Q: The target is human coiled-coil-helix-coiled-coil-helix domain-containing protein 7 (CHCHD7): MPSVTQRLRDPDINPCLSESDASTRCLDENNYDRERCSTYFLRYKNCRRFWNSIVMQRRKNGVKPFMPTAAERDEILRAVGNMPY

The starting binder is a nanobody, numbered sequentially along its chain: EVQLVESGGGLVQPGRSLTLSCAASGFTFSSYAMGWYRQAPGKQRELVAAIYSGSTLYADSVKGRFTISRDNAKNSIYLQMNSLRPEDTALYYCAAPEYDWGVYFDELGYDYWGQGTQVTVSS

A: All structures and outcomes here are computed rather than measured, so each verdict on binding is a prediction from a modelled interface.

Q: What do D100N and V103T, in the binder's CDR3, do?

A: The pair is predicted to be neutral, so the starting design stays. Without its charge, binder residue 100 loses its salt bridge to target R59. T103 rests against target I13, whereas valine met target L8 and made a backbone hydrogen bond to N14. Binder D106 gains contact with target Y44, which may help offset the losses.

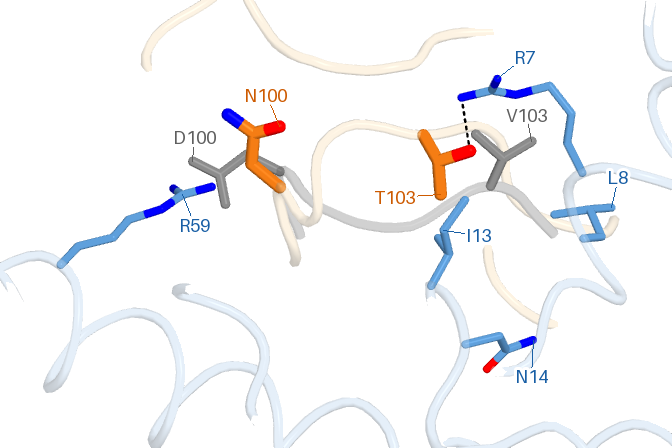
V103T and D100N beside target R7, L8, I13, N14 and R59, with old side chains gray, new ones orange and target residues blue. In every panel, a dashed line is a polar contact in that particular model; the text follows the consensus of the predictions, so the two can differ.

Q: What about V103T with E107W, also in CDR3?

A: This mutant is predicted to be deleterious and is dropped. Tryptophan reaches target L27 but gives up the salt bridge to target R34, while T103 only grazes target I13. Either substitution could be responsible.

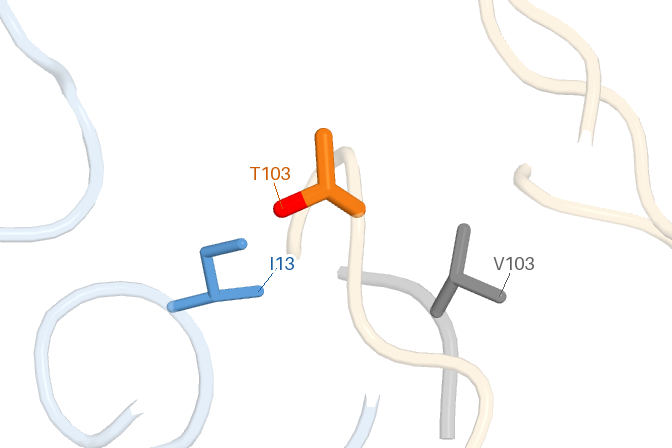
V103T near target I13, with the old binder laid onto the new pose.

Q: How do A33Y in CDR1, A50L in CDR2, and A96K and V103P in CDR3 fare together?

A: They are predicted to be beneficial and give the best design so far. The contacts do not explain why. Binder Y33 and K96 have no lasting partner on the target, L50 and P103 merely brush target L8, and the backbone hydrogen bond to target N14 disappears.

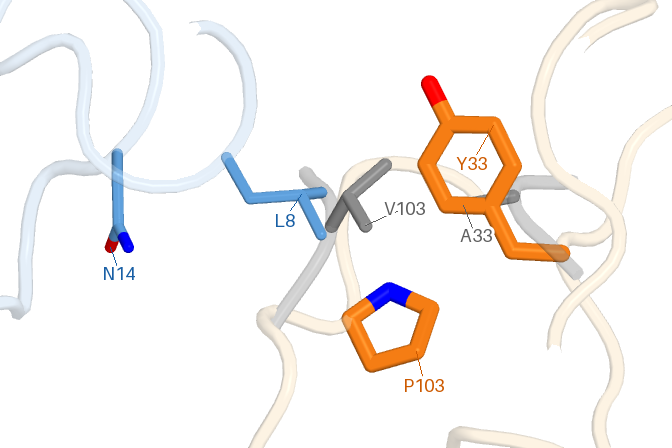
V103P and A33Y with target L8 and N14.

Q: On that design, what does G102A in CDR3 do?

A: The prediction is neutral, and glycine stays. The added methyl group lightly touches target I13 and N14. Binder Y52 gains contact with target V4 and R7, and binder L57 with target T5, but binder W101 loses target W51.

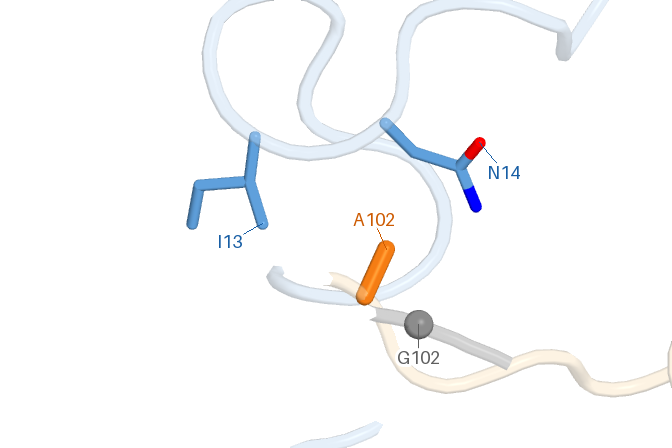
G102A with target I13 and N14.

Q: And G102A combined with P103T?

A: This too is predicted to be neutral and is not kept. T103 lies against target R7 and L8, and its backbone hydrogen bonds to N14. Binder Y33 and L50 pick up target R7 and V4, respectively, but binder W101 again loses target W51, possibly cancelling the gains.

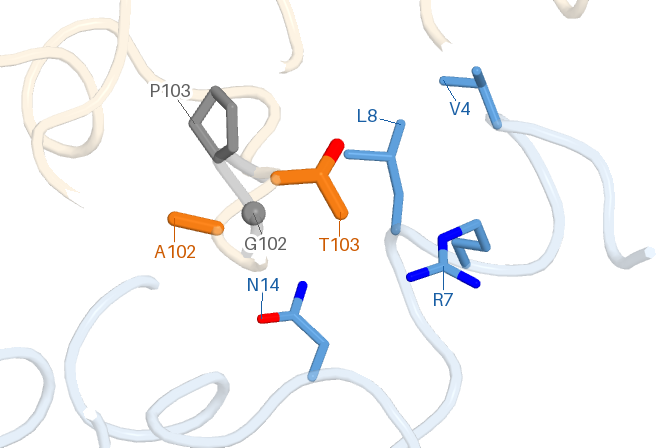
P103T and G102A with target V4, R7, L8 and N14.

Q: What does P103T do alone?

A: It is predicted to be slightly beneficial and is carried forward. T103 packs against target L8 and restores the backbone hydrogen bond to N14, perhaps because threonine frees the backbone from proline's ring. Binder Y33 also hydrogen bonds to target R7, while binder L50 and L57 meet target V4 and T5.

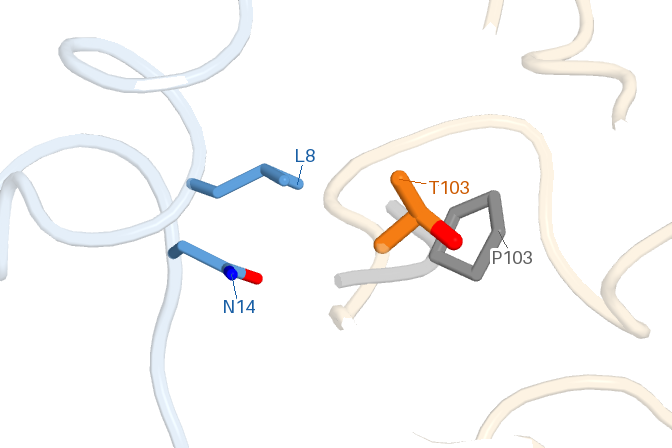
P103T with target L8 and N14.

Q: What happens with Y99D and E107D in CDR3?

A: The predicted effect is strongly deleterious, so neither is kept. Y99 spreads across target R48, R49 and N52. Aspartate forms a salt bridge with R48 and still meets N52, but leaves R49, and binder W101 loses target V55. Since D107 keeps the bridge to target R34, the missing aromatic ring is the likelier cause, though it is not isolated.

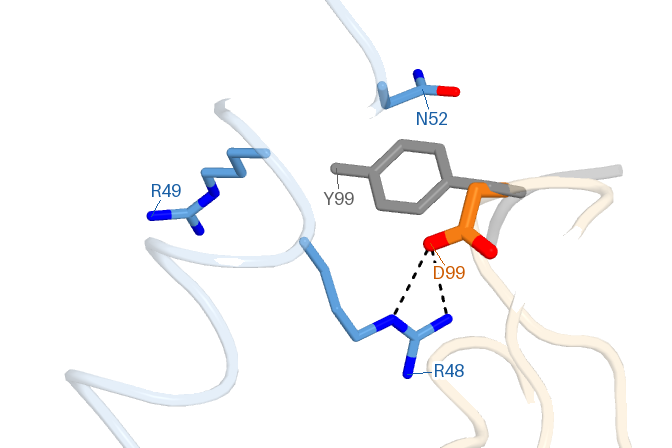
Y99D with target R48, R49 and N52.

Q: How about Y33A in CDR1, with G102A and Y110M in CDR3?

A: This mutant is predicted to be beneficial and becomes the best design so far. None of the new side chains holds a target contact, and removing Y33 sacrifices its contacts with target V4 and R7. Binder T103 gains a hydrogen bond to target N14 but slips off L8. These changes offer no clear explanation, and the credit belongs to the set.

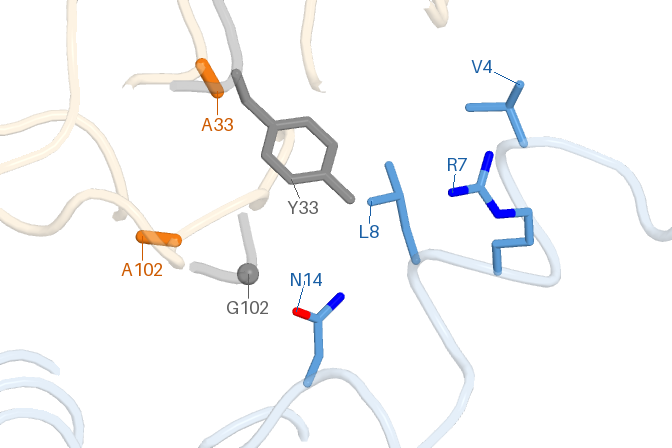
Y33A and G102A with target V4, R7, L8 and N14.

Q: What follows from A33Y and A102G, plus Y52S in CDR2?

A: Together they are predicted to be strongly deleterious and are discarded. Y52 covers the hydrophobic target residues V4 and L8, and serine reaches neither, although Y33 now meets L8. Hydrogen bonds from binder T103 to target N14 and from binder D106 to target Y44 also vanish. The lost ring at 52 plausibly contributes.

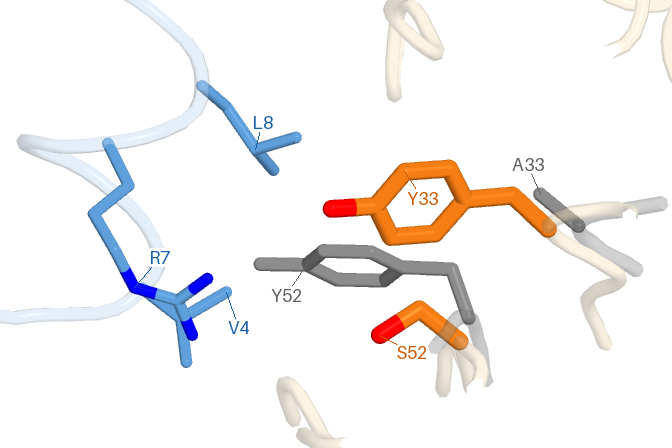
Y52S and A33Y with target V4, R7 and L8.

Q: And L50A and Y52E in CDR2, with A102G?

A: A slightly deleterious effect is predicted, so the best design so far stands. E52 trades packing against target V4 and L8 for a salt bridge with R7. A50 loses a faint touch on target L8, and G102 skims target I13 and N14.

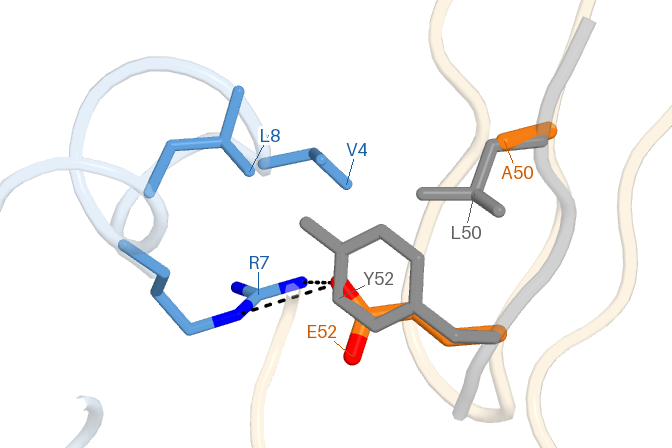
Y52E and L50A with target V4, R7 and L8.

Q: What if L50A and A102G come with Y52S?

A: That mutant is predicted to be deleterious and is set aside. Serine supplies neither tyrosine's packing nor glutamate's salt bridge. Only position 52 differs from the previous mutant, which suggests that pairing with target R7 partly compensates for losing the ring.

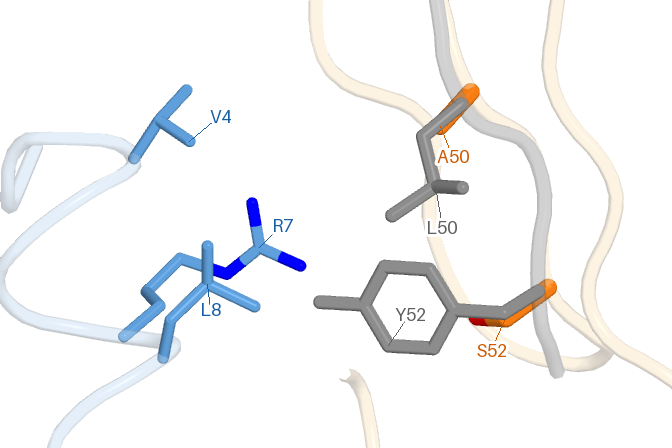
Y52S and L50A with target V4, R7 and L8.

Q: How do Y52S and A102G fare with Y104W in CDR3?

A: They are predicted to be strongly deleterious and are not adopted. Position 52 again loses its packing. W104 lies against target N14, C16, S20 and Y44, but lacks tyrosine's contact with target R48 and its hydrogen bond to the P15 backbone. Binder E107 also loses its bridge to target R34, so the larger ring may be displacing the loop.

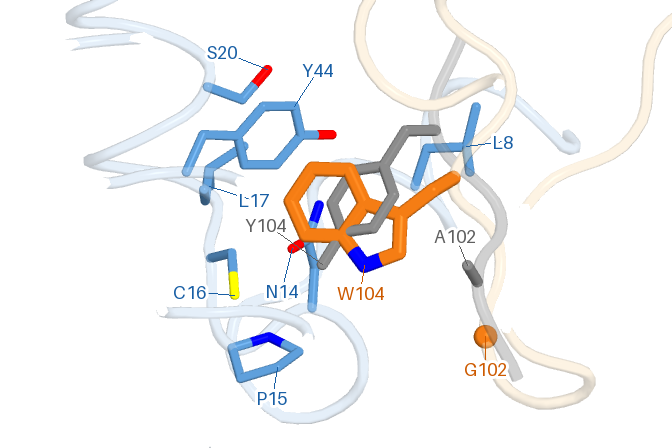
Y104W and A102G with target L8, N14, P15, C16, L17, S20 and Y44.

Q: What about the reversions L50A, A102G and M110Y?

A: These are predicted to be neutral, leaving the best design so far unchanged. These positions touch the target faintly at most, although binder Y104 loses its packing against target Y44 and R48. The tolerance of L50A and A102G here points toward position 52 as a source of the earlier losses.

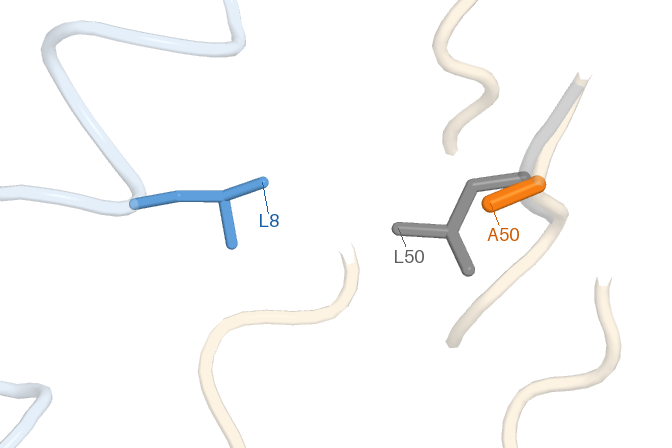
L50A with target L8.

Q: What do S55E in CDR2 and Y104T in CDR3 do?

A: The pair is predicted to be beneficial and is carried forward. Where serine only grazed target R7, the longer, negatively charged E55 forms a salt bridge with it and rests on target V4. T104 gives up tyrosine's packing and hydrogen bond for glancing contacts. E55 looks the likelier contributor, but neither substitution appears alone.

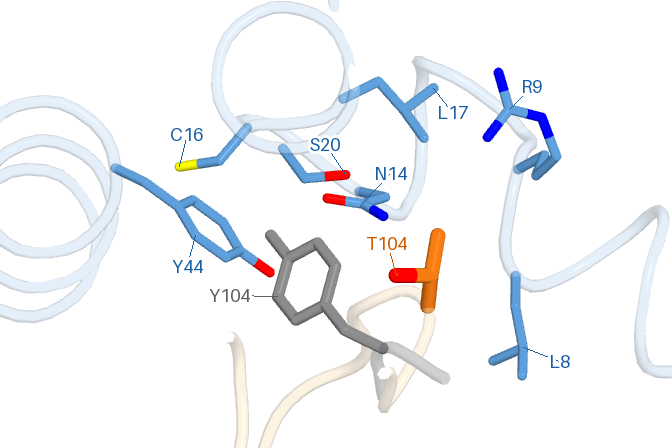
Y104T with target L8, R9, N14, C16, L17, S20 and Y44.

Q: And Y52D with A102N?

A: The prediction is deleterious, and both are dropped. D52 leaves target L8 and pairs with target R7, while binder E55 loses both R7 and V4. The acidic side chains may compete for the same arginine, so packing is lost and a salt bridge merely moves. N102 only brushes target R48.

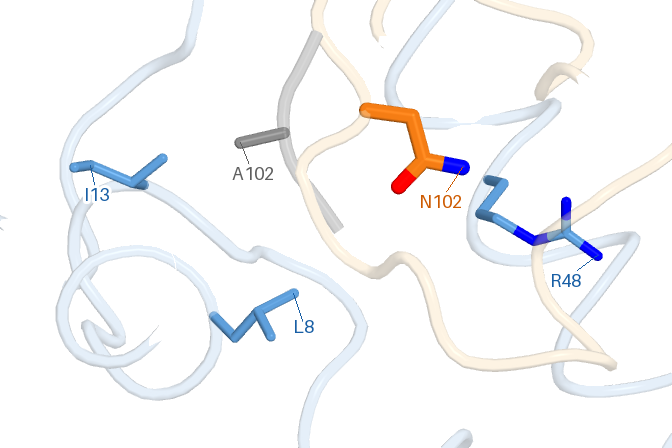
A102N with target L8, I13 and R48.

Q: What does D106W in CDR3 do?

A: It is predicted to be strongly deleterious, so aspartate stays. In place of light contacts, tryptophan presses against target S20, S23, F41 and Y44. However, binder L108 loses target S23, binder E107 its bridge to target R34, and binder E55 its contact with target V4. The bulky ring probably crowds a surface its neighbours already use.

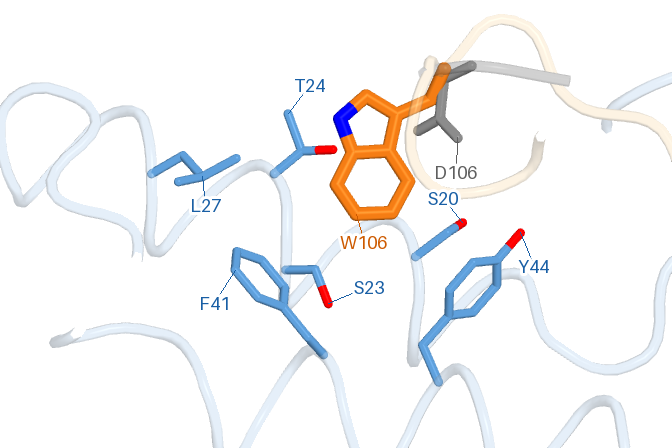
D106W with target S20, S23, T24, L27, F41 and Y44.

Q: Which design is best overall?

A: It carries A50L, S55E, A96K, G102A, V103T, Y104T and Y110M. Together these are predicted to be strongly beneficial relative to the start, with a confidently modelled interface.

Its sequence is: EVQLVESGGGLVQPGRSLTLSCAASGFTFSSYAMGWYRQAPGKQRELVALIYSGETLYADSVKGRFTISRDNAKNSIYLQMNSLRPEDTALYYCAKPEYDWATTFDELGMDYWGQGTQVTVSS

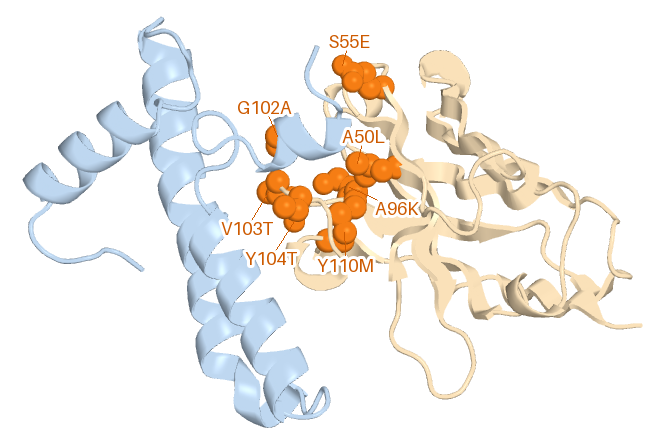
The whole final complex, with the target pale blue, the binder pale orange and side chains that differ from the start as orange spheres.

Q: What does this target want from a binder?

A: The predictions favor aromatic and hydrophobic packing, mostly from CDR3. Binder Y99 and W101 cover the target helix around R48 and N52, and binder L108 sits against target S23, L27, F41 and Y44. Binder F105 and Y52 meet target L8. They also favor acidic side chains facing the target's arginines, pairing binder E55 with R7, D100 with R59, E107 with R34 and D111 with R48, although the R59 bridge is lost in a neutral mutant. Threonine is slightly preferred to proline at binder position 103.

The predictions disfavor mutants that replace binder Y52 or Y99 with small or acidic residues, even when a salt bridge results, though those substitutions always come with others. They also disfavor the mutants with tryptophan at binder position 104, 106 or 107, each of which makes new contacts but loses the salt bridge to target R34.